# Fitting a nanobody to a SWIM-type domain protein

The surface this nanobody covers is a patch of strands and neighboring loops, where hydrophobic side chains lie among charged and polar ones. It belongs to a SWIM-type domain-containing protein from Natrialbaceae, and the sequence may represent just one domain.

Target: MAVAQSSGLEVIDERDSEALTTPMTVMDDAGMVRHTDGMYEVTTDSGSEYIVDLDAPTGARCLCPDHKYRGVECKHARRVKFAIGERAIPSWVDHDDVDDQLGAHVASGNPVWSE

Starting nanobody: EVQLVESGGGLVQPGGSLRLSCAASGRTDNIITMAWYRQAPGKGRELVAGILWSDSTKYADSVKGRFTISRDNAKNTLYLQMNSLRPEDTAVYYCVALLYYYDSDGHQKYSDKDYWGQGTLVTVSS

Here is the predicted structure of the unmutated complex.
């Protein structure tokens, strides 16, 4: 099986796009997460609440159905990484397209753009 | 929707060891976090150790290096191995669980309250 890969530009997929552009609130100081370093609560605009654990032994884990059933890094985990600056936002992304709540409610970092 | 039953408490000399167990039954597949809390006479409840669904662990500074939290998922049982016990570890130890649920619209939410066991008494006598 051959997989075609993009080249030349930093590539984002649909989950990355949603992680940057859709309304989500990331908090590192709410409920049960305030007792566990590396834990984040992600609240979606529909009101669902998911726990993301960036420090899990097997890599980033999330309680959402996408991660649970598909085993991939979901948009919620990616949102957290962007929100704290662990993953840089590609320089070509229009600042006006990024959700204005990105990074607003976390203390453990800030969004960063790549150069 | 979860029942928690602690066991393993007792009287022990300083420097001794105990292993606490917490058997969980009911809707155990929705558990986000299990933890041990303790309450000494005249004091508030304090977190001792927690373990998440992701297997991440956390310990209170006062017990790091002496206590170990673990879980046997096949038995739905949480453990706390307590070594090098001190008189200040004397307390009632509680097993606690936080669960998630789906609301009527299908959105995932956390339970409104923690589920608590009845507690098991640990006495460390000098």
């Amino acid at each position: 099986m051959a997989v075609a890969q993009s080249s030349g530009l930093e590539v984002i997929d649909e989950r990355d796009s949603e992680a940057l552009t859709t309304p989500m609130t990331v908090m590192d100081d709410a409920g049960m997460v305030r007792h566990t370093d590396g834990m984040y609560e992600v609240t979606t605009d529909s009101g669902s609440e998911y726990i993301v654990d960036l420090d899990a032994p097997t890599g980033a884990r999330c309680l959402c159905p996408d991660h649970k059933y598909r085993g991939v890094e979901c948009k919620h985990a990616r949102r957290v990484k962007f929100a704290i600056g662990e993953r840089a936002i590609p320089s070509w992304v229009d600042h006006d397209d990024v959700d204005d709540q990105l990074g607003a409610h976390v203390a453990s970092g800030n969004p960063v753009w790549s150069e | 929707e979860v029942q928690l039953v602690e066991s393993g408490g007792g009287l022990v000399q300083p420097g001794g060891s105990l292993r606490l167990s917490c058997a969980a039954s009911g809707r155990t597949d929705n558990i986000i976090t299990m933890a041990w809390y303790r309450q000494a006479p005249g004091k508030g409840r304090e977190l001792v150790a927690g373990i998440l669904w992701s297997d991440s662990t956390k310990y209170a500074d006062s017990v790091k290096g002496r206590f170990t939290i673990s879980r046997d998922n096949a038995k739905n049982t949480l453990y706390l191995q307590m070594n090098s016990l001190r008189p200040e570890d004397t307390a009632v130890y509680y097993c606690v669980a936080l669960l998630y649920y789906y609301d009527s619209d299908g959105h995932q939410k956390y339970s409104d309250k923690d589920y608590w066991g009845q507690g098991t008494l640990v006495t460390v006598s000098s």

All structures and effects on binding described here are computed predictions, not laboratory measurements. Numbering runs sequentially along each chain, without an antibody scheme. Each candidate is made from, and compared with, the current lead, initially the starting nanobody.

## Proline in place of Leu52, serine in place of Leu98

What happens when two binder leucines, in CDR2 and CDR3, give way to smaller residues? The result is a predicted gain, and this candidate becomes the current lead. Pro52 keeps leucine's contact with target Met39 but loses target Thr36. Ser98 leaves target Met32 and only grazes target His35, while binder Tyr110 trades packing on target Glu49 for a backbone hydrogen bond. Neither change can be credited alone.

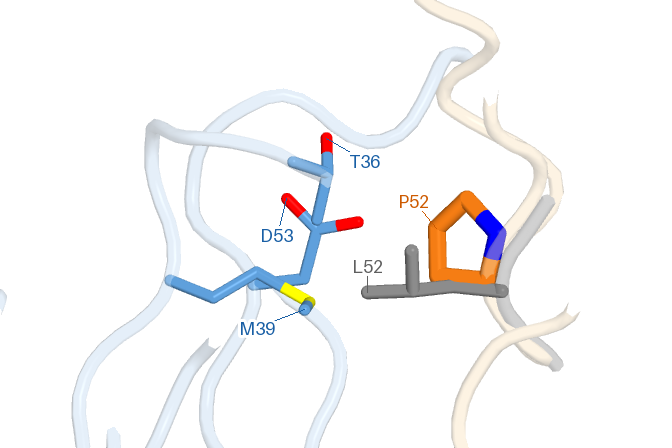
Proline in place of Leu52 near target Thr36, Met39 and Asp53, with the old side chain gray, the new orange and target residues blue. Each close-up shows one of several predicted models, with close polar atoms joined by dashes; the text follows the consensus of the predictions, so the two can differ.

## Isoleucine in place of Ser98, aspartate in place of Gln108

How does CDR3 fare with a branched hydrophobe and an acid? It comes out far behind in the prediction. Gln108 lies against target Tyr50 and pairs its backbone with target Glu49, whose charge might repel aspartate. The candidate cannot be placed reliably, so this remains a guess.

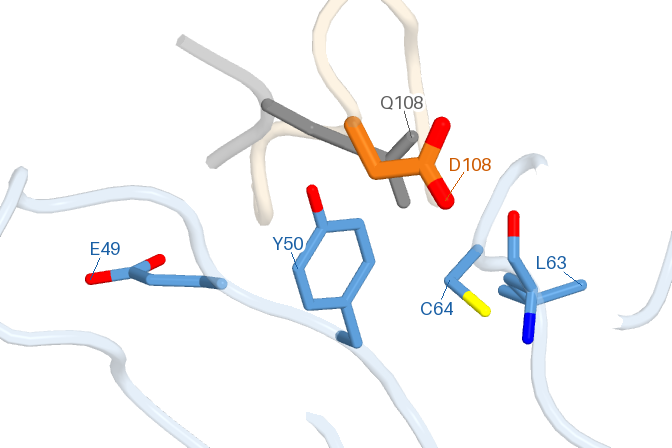
Aspartate in place of Gln108, near target Glu49, Tyr50 and Leu63.

## Leucine in place of Tyr110

Does this CDR3 position prefer a ring or an aliphatic side chain? Leucine is predicted to strengthen binding and is carried forward. It gives up tyrosine's packing and hydrogen bond with target Met32, but keeps target Ile51 and the backbone bond to target Glu49. It also packs against target Glu41 and Glu49, suggesting that the smaller side chain sits better on the strands.

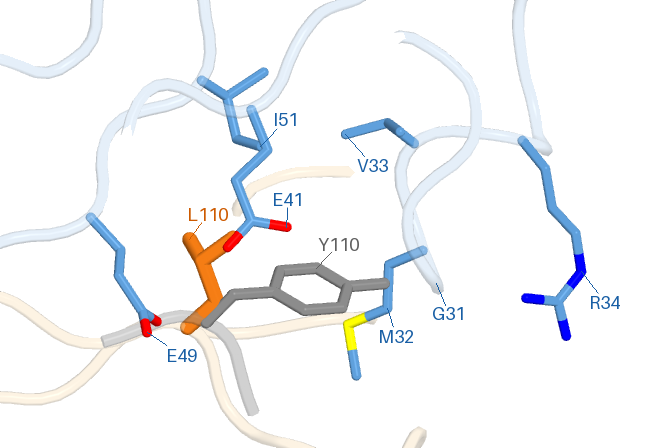
Leucine in place of Tyr110, near target Met32, Glu41, Glu49 and Ile51.

## Aspartate in place of Ser98, proline in place of Gln108

What do an acid and a rigid ring do in CDR3? They bring a large predicted loss. The contacts offer little explanation: binder position 98 still meets target Met32, and 108 retains target Glu49 and Tyr50 while adding Ser48. A partly buried charge or backbone strain could be responsible.

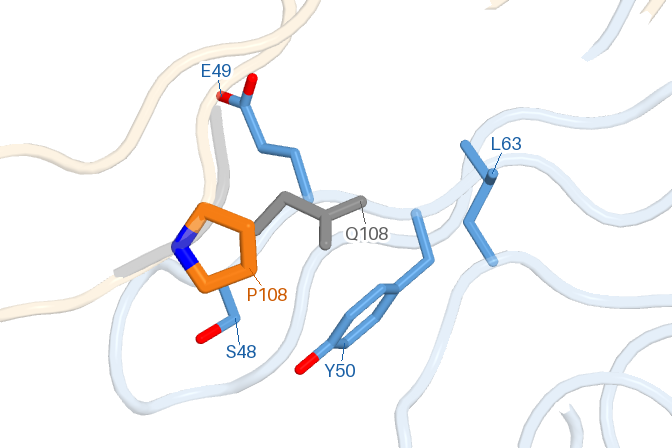
Proline in place of Gln108, near target Ser48, Glu49 and Tyr50.

## Histidine in place of Ser56

Does a larger polar residue matter here in CDR2? Predicted binding stays about level, and serine remains. Histidine preserves the hydrogen bond to target Asp53 and the contact with target Asp55, so it appears to do the same job despite some added packing.

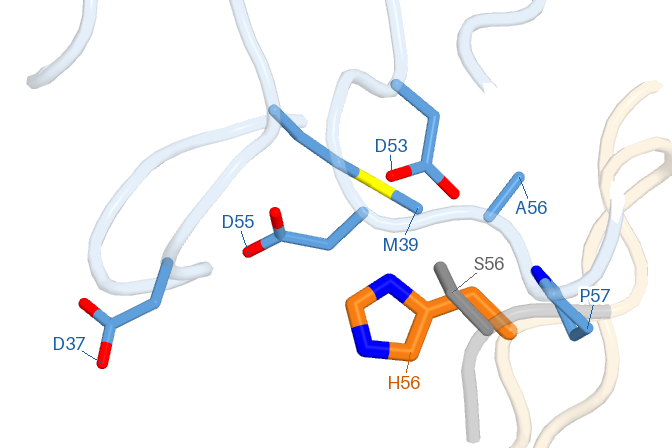
Histidine in place of Ser56, near target Asp53 and Asp55.

## Phenylalanine in place of Trp53

How does a smaller aromatic ring serve in CDR2? The prediction is essentially unchanged, and tryptophan stays. Both rings rest on target Ile51, Arg61, Cys62 and Leu63, suggesting that tryptophan's extra bulk and ring nitrogen are dispensable.

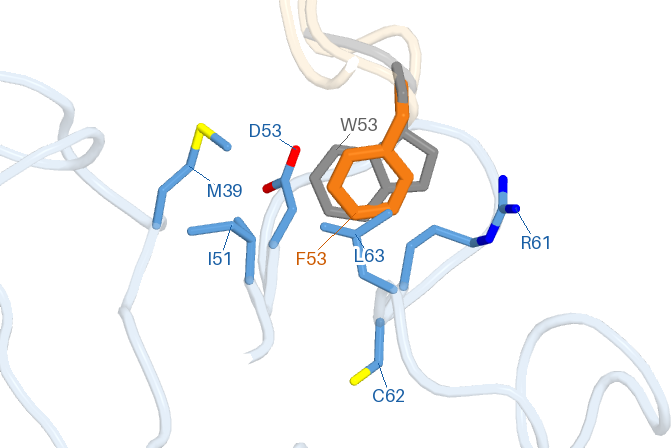
Phenylalanine in place of Trp53, near target Ile51, Arg61, Cys62 and Leu63.

## Leucine in place of Trp53

What about a hydrophobe without a ring? Leucine is predicted to weaken binding. On the target it keeps Arg61 and Leu63 and adds Asp53, but loses Ile51 and Cys62. Binder Ser54 also loses its contacts, and new salt bridges from binder Asp55 and Lys58 apparently do not compensate. A broad, flat face may seat this loop better.

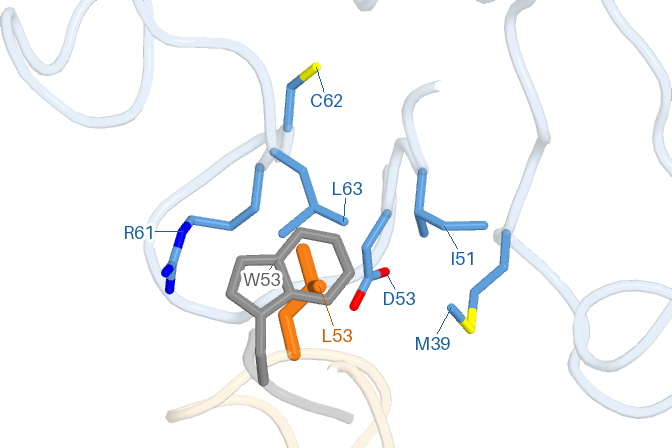
Leucine in place of Trp53, near target Ile51, Asp53, Arg61 and Leu63.

## Glutamine in place of Trp53

How does a neutral amide compare with tryptophan? It falls far behind in the prediction. Glutamine makes no lasting contact with the target, probably because a flexible polar chain poorly covers the largely nonpolar patch beneath the ring.

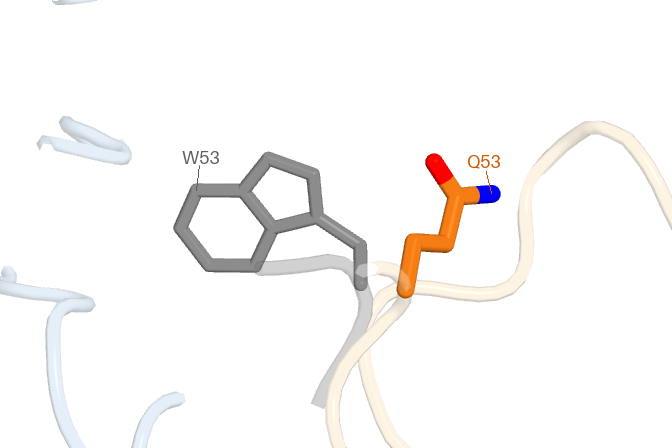
Glutamine in place of Trp53, with the old binder laid onto the new pose and no target residue close enough to draw.

## Isoleucine in place of Ser54

What follows when the neighboring CDR2 serine becomes hydrophobic? A large predicted loss follows. Serine hydrogen-bonds to target Asp53 and packs against it and target Arg61, whereas isoleucine retains only the arginine. Depriving the carboxylate of a hydroxyl partner is a likely cost.

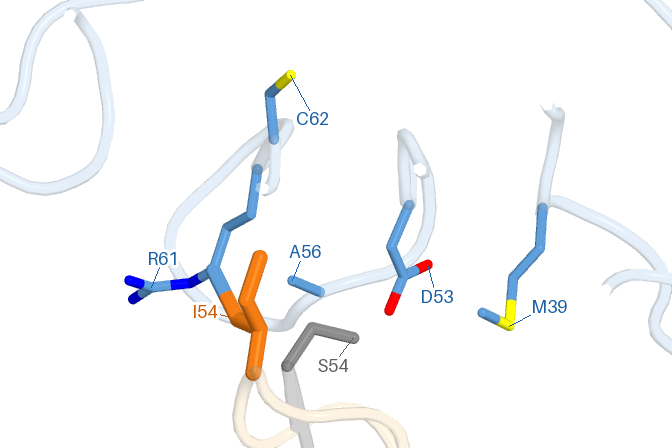
Isoleucine in place of Ser54, near target Asp53 and Arg61.

## Tyrosine in place of Ser111

Does another aromatic residue in CDR3 make a difference? Predicted binding hardly moves, and the current lead stands. Neither residue touches the target consistently, so the ring seems to find no partner.

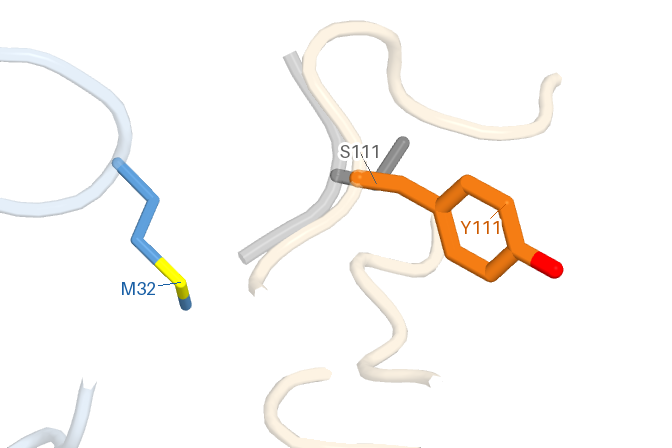
Tyrosine in place of Ser111, shown with target Met32.

## Isoleucine in place of Ser56, histidine in place of Asp114

How do these CDR2 and CDR3 changes work together? They are predicted to weaken binding greatly, and no dependable arrangement emerges. Isoleucine cannot supply serine's side-chain hydrogen bond to target Asp53, while histidine replaces a residue touching target Met32. Either change could be responsible.

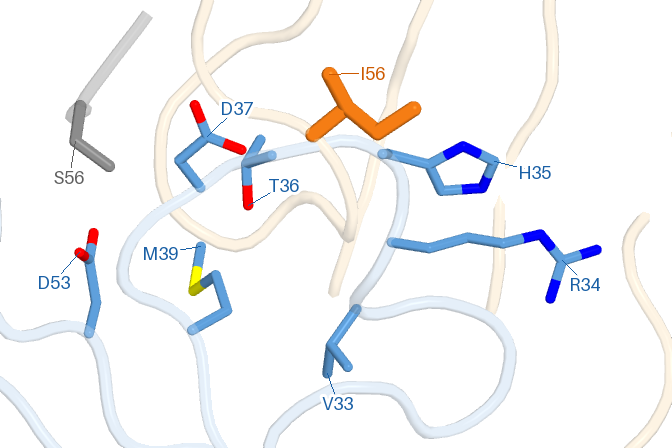
Isoleucine in place of Ser56, laid onto the earlier design's pose near target Asp37, Met39 and Asp53.

## Arginine in place of Pro52, serine in place of Lys109

What if CDR2 gains a positive charge while CDR3 loses one? The candidate comes out behind in the prediction. Arg52 keeps target Met39 and adds a salt bridge to target Asp53. Ser109, however, loses lysine's hydrogen bond to the backbone of target Gly47 and only brushes target Glu49. That shorter reach may outweigh the bridge, though the effects are not separated.

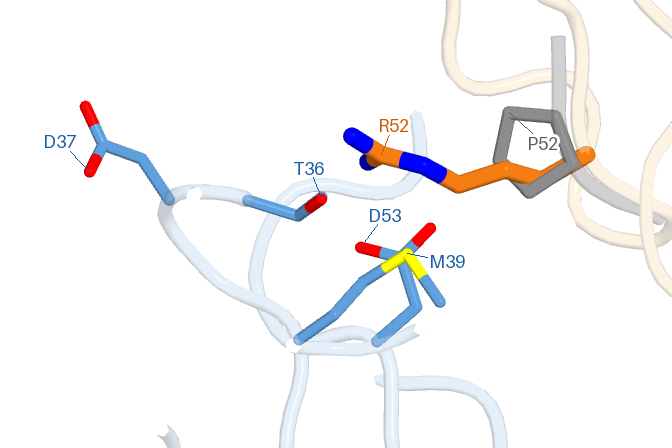
Arginine in place of Pro52, near target Asp37, Met39 and Asp53.

## Glutamate in place of Pro52

And a negative charge at that CDR2 position? The predicted loss is large, leaving the binder's placement uncertain. Proline rests on target Met39, and glutamate may be repelled by nearby target Asp53.

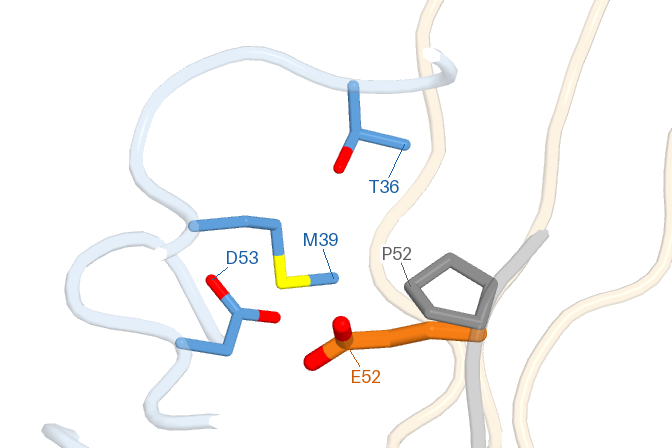
Glutamate in place of Pro52, laid onto the earlier design's pose near target Thr36, Met39 and Asp53.

## Leucine in place of Asp114

Does it matter whether this CDR3 residue is charged? The two designs are roughly tied in the prediction, so aspartate stays. Leucine drops the contact with target Met32 and finds no stable replacement, suggesting that this contact contributes little.

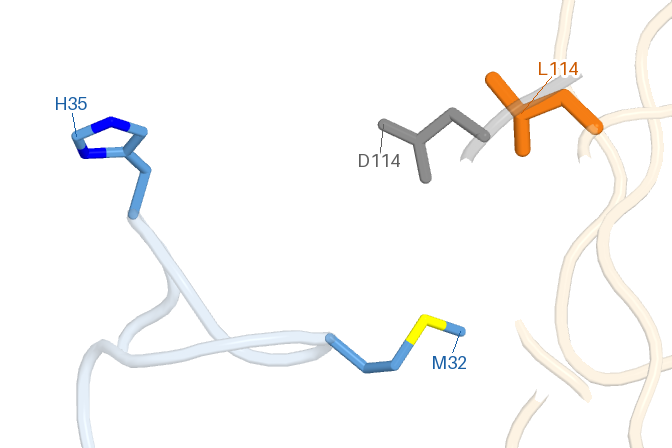
Leucine in place of Asp114, shown with target Met32 and His35.

## Glutamate in place of Trp53

How does an acid fare at the aromatic position of CDR2? It is predicted to weaken binding sharply, with no trustworthy pose. Although target Arg61 could offer an opposite charge, a carboxylate probably cannot replace the ring's packing on target Ile51, Cys62 and Leu63.

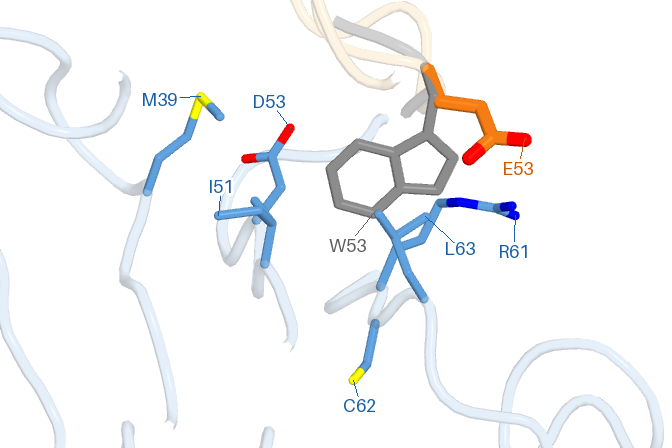
Glutamate in place of Trp53, shown with target Ile51, Arg61, Cys62 and Leu63.

## Methionine in place of Gln108

What does a nonpolar chain of similar length do in CDR3? It yields a predicted gain and joins the current lead. Methionine preserves the backbone pairing with target Glu49 and the packing on target Tyr50, and also reaches target Leu63. That added hydrophobic contact plausibly explains the improvement.

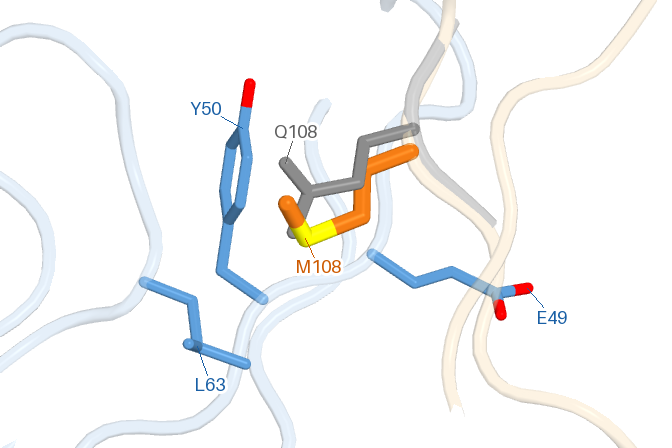
Methionine in place of Gln108, near target Glu49, Tyr50 and Leu63.

## Arginine in place of Ile32

How does CDR1 respond to a long, positive side chain? This candidate lands far behind in the prediction, without a reliable pose. Isoleucine packs against target Arg34 and Ile51, so arginine may bring both like-charge repulsion and poorer hydrophobic packing.

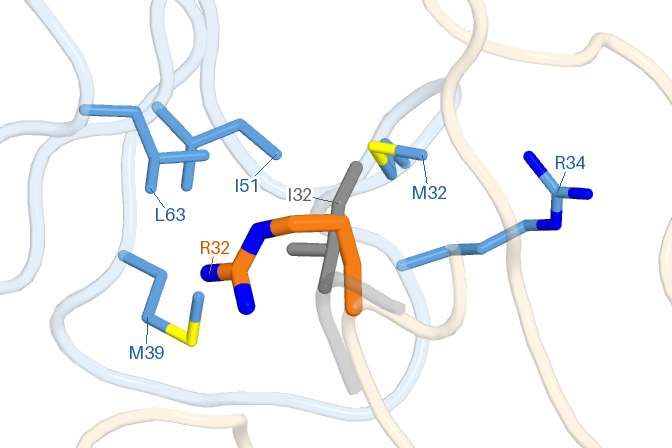
Arginine in place of Ile32, shown with target Arg34, Met39 and Ile51.

## Glutamate in place of Thr33, phenylalanine in place of Leu110

What comes of an acid in CDR1 and a ring in CDR3? Together they produce a large predicted loss, and the new contacts cannot be read with confidence. Thr33 hydrogen-bonds to the backbone of target Arg34, while Leu110 fits among target Arg34, Glu41, Glu49 and Ile51. Either larger replacement might crowd its site.

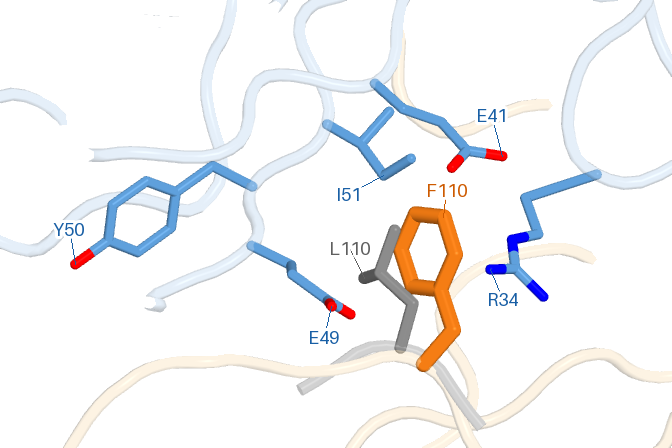
Phenylalanine in place of Leu110, laid onto the earlier design's pose near target Arg34, Glu41, Glu49 and Ile51.

## What this target wants from a binder

The best design carries Pro52, Ser98, Met108 and Leu110. It comes out far ahead of the start in the prediction, with a confidently modelled interface.

Final nanobody: EVQLVESGGGLVQPGGSLRLSCAASGRTDNIITMAWYRQAPGKGRELVAGIPWSDSTKYADSVKGRFTISRDNAKNTLYLQMNSLRPEDTAVYYCVASLYYYDSDGHMKLSDKDYWGQGTLVTVSS

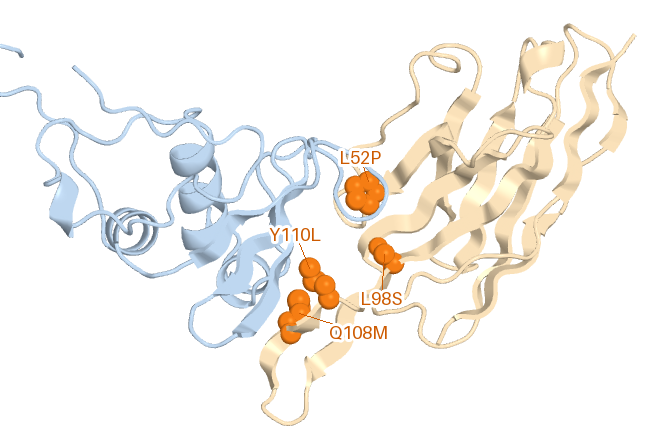
The final complex, with the target pale blue, the binder pale orange and side chains that differ from the start as orange spheres.

In CDR3, the predictions favor backbone hydrogen bonds to target Glu49, supported by nonpolar side chains: methionine at binder position 108 and leucine at 110. Between them, binder Lys109 reaches the backbone of target Gly47. Binder positions 111 and 114 each tolerate the single change tried.

In CDR2, they favor an aromatic ring at binder position 53, either tryptophan or phenylalanine, with hydrogen-bonding partners for target Asp53 close by: serine at 54, and serine or histidine at 56. Binder Pro52 and Ser98 are supported only as a pair. In CDR1, hydrophobic Ile32 suits target Arg34 and Ile51. The final model also has binder Lys58 forming salt bridges with target Asp37 and Asp55, and framework Tyr37 and Leu47 meeting target His35, though no candidate tests these.

The predictions argue against leucine and especially glutamine or glutamate at binder position 53, glutamate at 52, isoleucine at 54 and arginine at 32. Aspartate or proline at 108 and isoleucine at 56 are also suspect, but like the other changes that lose in pairs, they cannot be blamed alone.